A nanobody against a Microgenomates DUF6922 domain-containing protein

The starting design was a 112-residue nanobody that lay across a largely helical face of its target, a DUF6922 domain-containing protein from the Microgenomates group. All structures and binding outcomes described here were computed, and none was measured.

Target sequence: MSIPKFLQTYLASYDLSKMDIQRDKDIIITEILNKGDGKALDWLVKSYKRNEIKEIVSKPVRGSWMRSVLDYWIKVFDLDIPKLVYNKSIINLNPY

Starting nanobody: EVQLVESGGGLVQAGGSLRLSCVASGISSKDPMLAWYRQPPGNERDWVATIRGSRLSYADSVKGRFTVSRDNAKNTLYLQMNSLEPEDTATYYCWDMSSFIWGQGTLVTVSS

Residues are numbered sequentially along each chain, not by an antibody scheme. In CDR3, W95, M97, S98 and F100 covered a mostly hydrophobic target patch comprising L41, V45, R50, W73 and V76. CDR1 reached target Y72 through S29 and M33, while CDR2 hydrogen-bonded to the backbone around target G36. Framework residues Y37 and W47 both met target D42. Each step mutated the nanobody and was compared with the current lead, the best design up to that point.

The first step, M97V in CDR3, was predicted to bind more weakly. Methionine had packed against target L41, V45 and W73, whereas the valine variant could not be placed with confidence. A short, branched side chain probably lacked the reach to fill this patch.

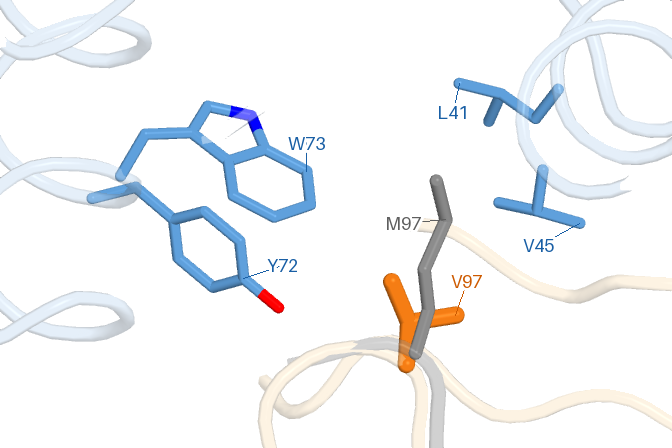
M97V, with the variant laid onto the earlier design's pose, showing the old side chain in gray, the new one in orange and target L41, V45, Y72 and W73 in blue. In every panel, a dashed line is a polar contact in that particular model; the text follows the consensus of the predictions, so the two can differ.

With M97F, the nanobody was expected to be a stronger binder. Phenylalanine retained target L41 and V45, though not W73, and its broad, rigid ring plausibly filled the hydrophobic surface better. Elsewhere, binder R52 gained a hydrogen bond to the backbone of target N34, and binder W95 lost its contact with target V45. This variant became the current lead.

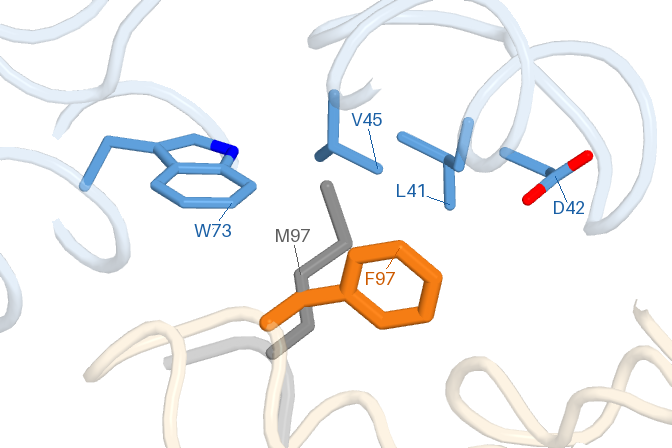
M97F beside target L41, D42, V45 and W73.

Combining T50P in CDR2 with F97L was predicted to be very harmful. Threonine had rested on target G38 and phenylalanine on L41 and V45, but no reliable pose emerged for the variant. Proline may have distorted the strand, or leucine may have underfilled the patch; the pairing left the cause open.

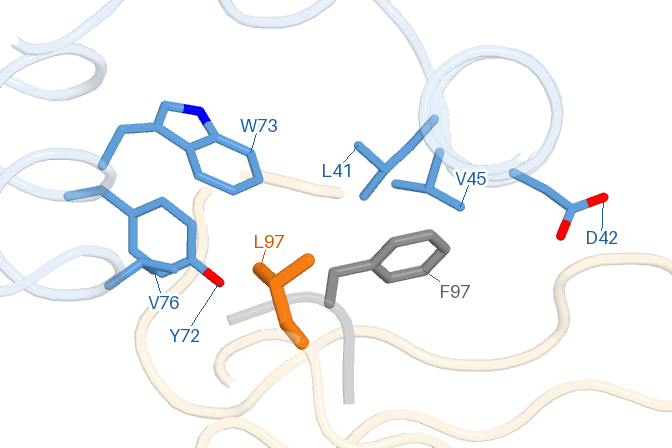
F97L near target L41, D42, V45, Y72, W73 and V76.

P32S in CDR1, together with S57T in CDR2, gave what was expected to be a weaker binder. Serine, like proline, only grazed target Y72. Threonine kept the hydrogen bond to the backbone of target G38 and added packing on D37. These contacts did not explain the decline, although losing proline might have loosened CDR1.

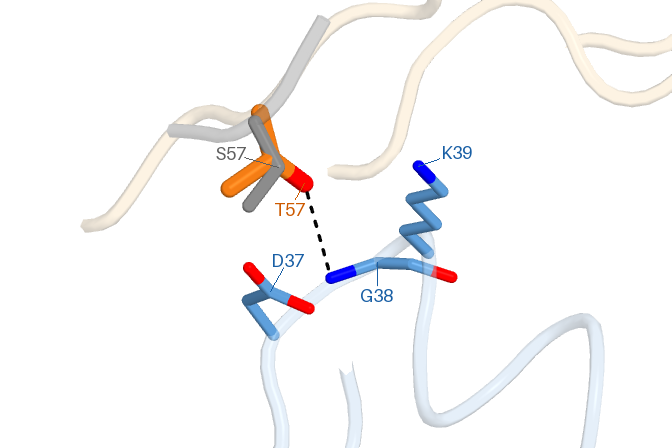
S57T beside target D37, G38 and K39.

The pair T50Q and F97V was predicted to bind far more weakly. Where the old residues had met target G38, L41 and V45, the binding arrangement was now uncertain. Valine had already fared poorly alone, but the longer glutamine might also have crowded target G38. The current lead kept T50 and F97.

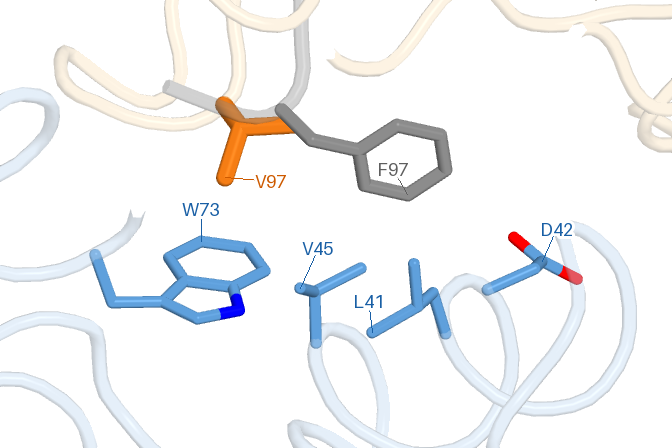
F97V near target L41, D42, V45 and W73.

R55N in CDR2 was predicted to be harmless. Arginine had hydrogen-bonded to the backbone of target K35 and G36, whereas asparagine merely brushed D37. Those bonds apparently added little, perhaps because water could replace them. With nothing gained, arginine stayed.

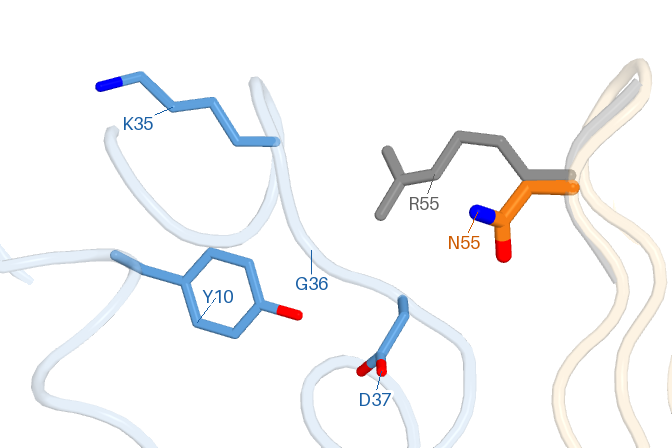
R55N with target Y10, K35, G36 and D37.

S29D in CDR1 left predicted binding about the same. Serine had packed on target Y72, while aspartate only skimmed Y72 and K75. The new negative charge formed no salt bridge with that lysine, and the mutation was not kept.

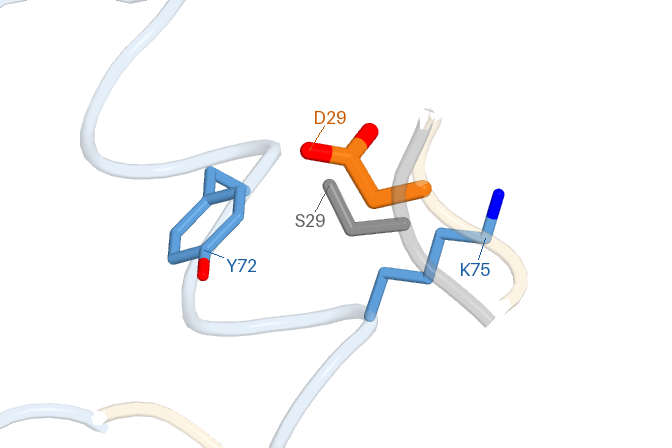
S29D beside target Y72 and K75.

R55K was expected to bind about as tightly as the current lead. Lysine preserved the positive charge but gave up the hydrogen bonds to target K35 and G36, making only glancing contact with K35. As with asparagine, their loss seemed unimportant, and the lead was unchanged.

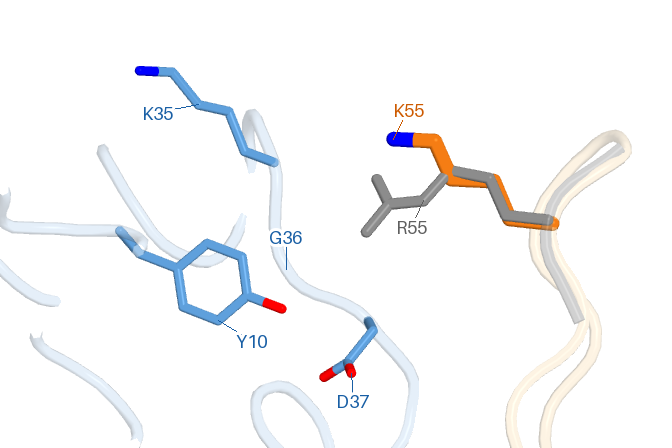
R55K with target Y10, K35, G36 and D37.

M33A in CDR1 was predicted to bind far more tightly. Alanine kept the backbone hydrogen bond to target Y72 and the packing on W73, while giving up methionine's packing on Y72. Binder D31 now lay against Y72 and bonded to it through its own backbone, and binder R52 gained target L41 while losing its bond to N34. Removing bulk probably let the loops settle closer. The variant became the current lead.

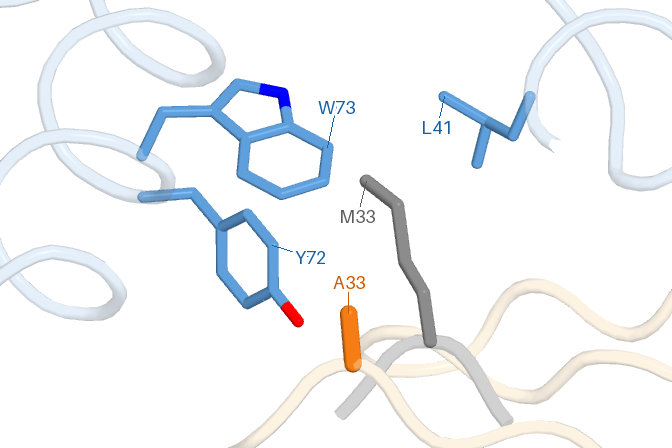
M33A beside target L41, Y72 and W73.

A33G, which removed the remaining methyl group, was predicted to be very harmful. The backbone bond to target Y72 survived, but packing on W73 vanished. Binder D31 also lost its hold on Y72, and binder F100 lost target K49. The methyl group seemed both to fill a small space and to steady a loop that glycine made too flexible.

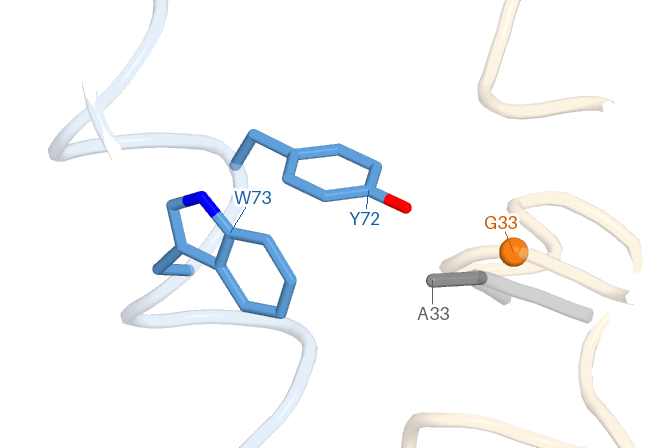
A33G beside target Y72 and W73.

The neighbouring mutation P32T was expected to make a much weaker binder. Proline had scarcely touched target Y72, and threonine only brushed Y72 and V76. Although binder D31 gained a salt bridge with target K75, binder A33, R52 and F100 lost target W73, L41 and K49, respectively. Proline probably mattered by shaping CDR1, which would also fit the earlier serine result. It was retained.

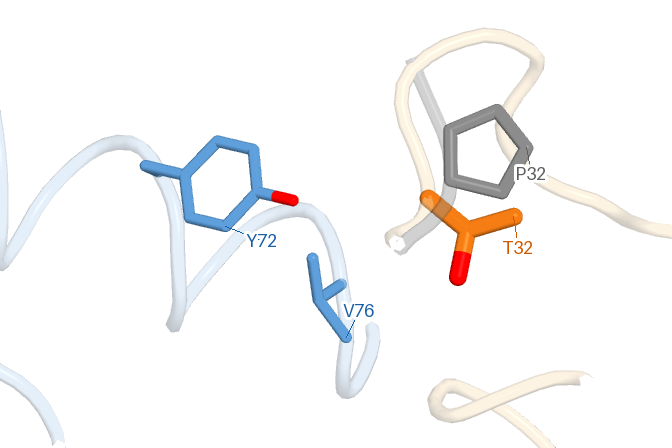
P32T near target Y72 and V76.

In CDR3, F100M was predicted to bind more weakly. Phenylalanine had packed on target V45, K49, R50 and I53, of which methionine kept only V45 and R50. A flat ring probably covered the aliphatic residues and the hydrocarbon stems of the basic ones better than a flexible chain could.

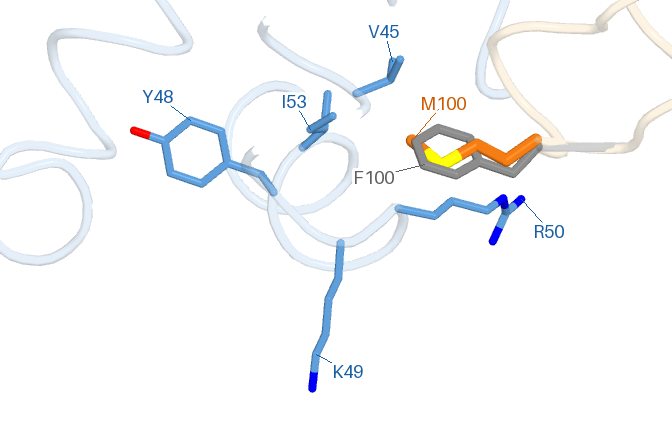
F100M among target V45, Y48, K49, R50 and I53.

R55K, now made in the lead carrying A33, was predicted to be harmless. Arginine's hydrogen bond to the backbone of target G36 gave way to faint contact between lysine and N34. The position again appeared tolerant, and the mutation was not carried forward.

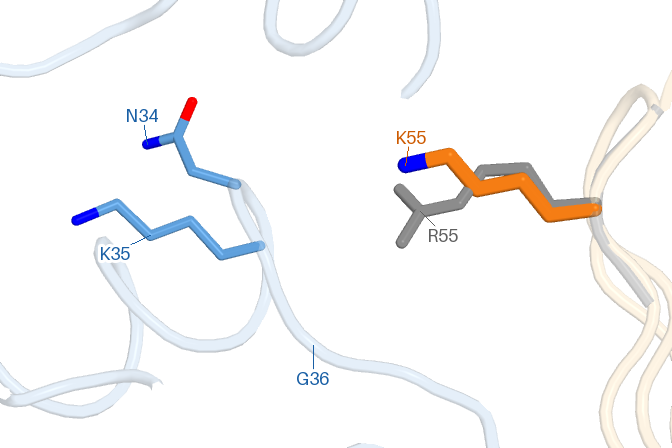
R55K near target N34, K35 and G36.

Together, S29A in CDR1 and R52Y in CDR2 were predicted to be helpful. Alanine packed on target V76, where serine had only grazed K75 and V76. Tyrosine kept arginine's hydrogen bond to the backbone of target G36 and its packing on L41 and Y72, adding D37 but losing L33 and W73. Binder G53 gained a backbone bond to Y72, while binder T50 left target G38. A methyl against valine and a ring able to hydrogen-bond both made chemical sense, but their contributions could not be separated. Both entered the current lead.

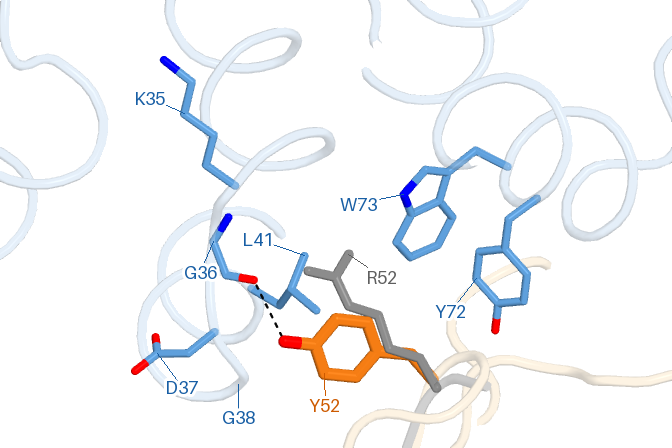
R52Y among target K35, G36, D37, G38, L41, Y72 and W73.

S28N in CDR1 with S98G in CDR3 made little difference to predicted binding. Asparagine hydrogen-bonded to target D78, which serine had hardly reached. Glycine kept the backbone bond to target R50 but lost the packing on V76 and F77. Binder A33 gained target Y72, while binder F97 lost W73. Gains and losses may have cancelled, and neither mutation was kept.

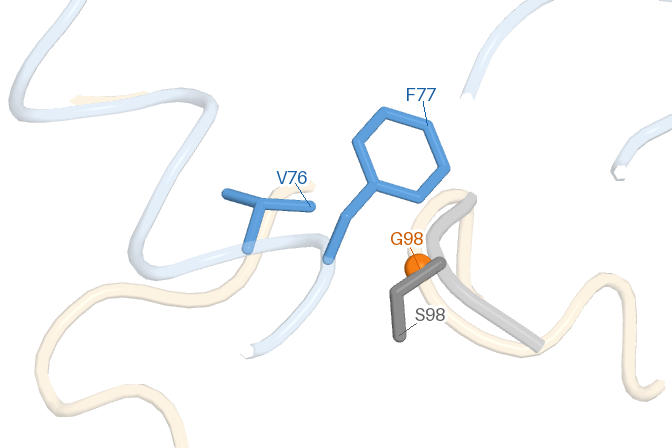
S98G beside target V76 and F77.

The F100Y variant was expected to be an equally strong binder, or nearly so. Its ring still packed on target V45, K49 and R50, the hydroxyl group allowed a hydrogen bond to the backbone of Y48, and binder F97 gained target I53. The ring seemed to be what counted, with the new bond perhaps only repaying the cost of shedding water. Phenylalanine stayed.

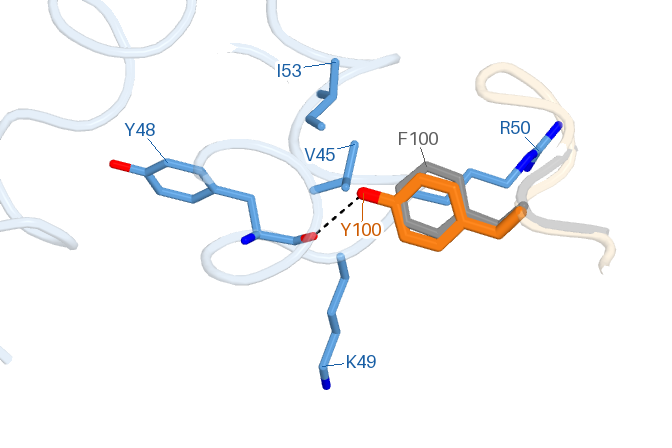
F100Y among target V45, Y48, K49, R50 and I53.

A33V was predicted to bind more weakly. Valine kept the backbone bond to target Y72 but packed on that residue instead of W73, and binder D31 lost its contacts with Y72. Binder Y52 shifted its hydrogen bond from target G36 to L33, and binder T50 regained target G38. Like methionine, valine appeared too bulky for CDR1 to sit closely, so alanine remained.

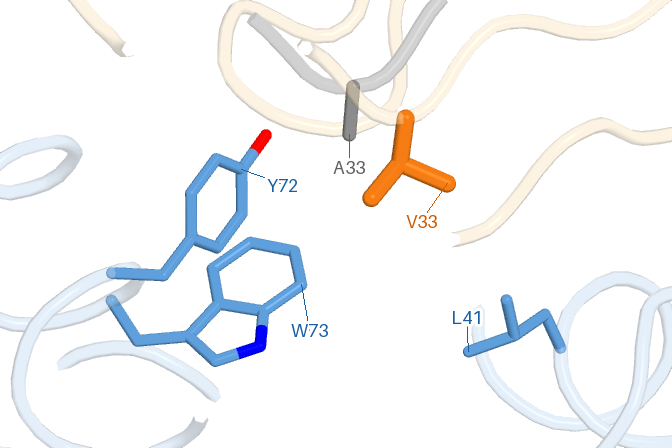
A33V beside target L41, Y72 and W73.

The best design overall carried S29A, M33A, R52Y and M97F. It was predicted to bind far more tightly than the starting nanobody, with a confidently modelled interface.

Final nanobody: EVQLVESGGGLVQAGGSLRLSCVASGISAKDPALAWYRQPPGNERDWVATIYGSRLSYADSVKGRFTVSRDNAKNTLYLQMNSLEPEDTATYYCWDFSSFIWGQGTLVTVSS

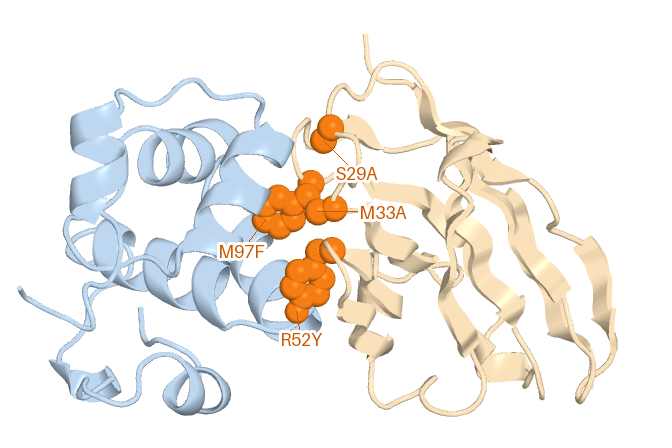
The final complex, with the target in pale blue, the binder in pale orange and the side chains that differ from the start as orange spheres.

For this target, the predictions favored aromatic rings on CDR3 and a compact CDR1. Binder position 97 did best with phenylalanine, which finally covered target L33, L41, V45, W73 and F77, and position 100 with phenylalanine or tyrosine against target V45, K49 and R50. In CDR1, the preference was for proline at 32 and alanine at 33, apparently letting the backbone hydrogen-bond to target Y72 while a methyl group met W73. Binder Y52 and A29 were favored as a pair. Binder Y37 and W47 around target D42, and W95 on target V45, also carried the interface but were never varied.

The predictions argued against valine at binder position 97, methionine at 100, threonine at 32, and glycine or bulkier residues at 33. Replacements of binder T50 were suspect, though never tested alone. Position 55 was tolerant, and added polar contacts at the margins brought no clear predicted gain, suggesting that close fit mattered more on this surface.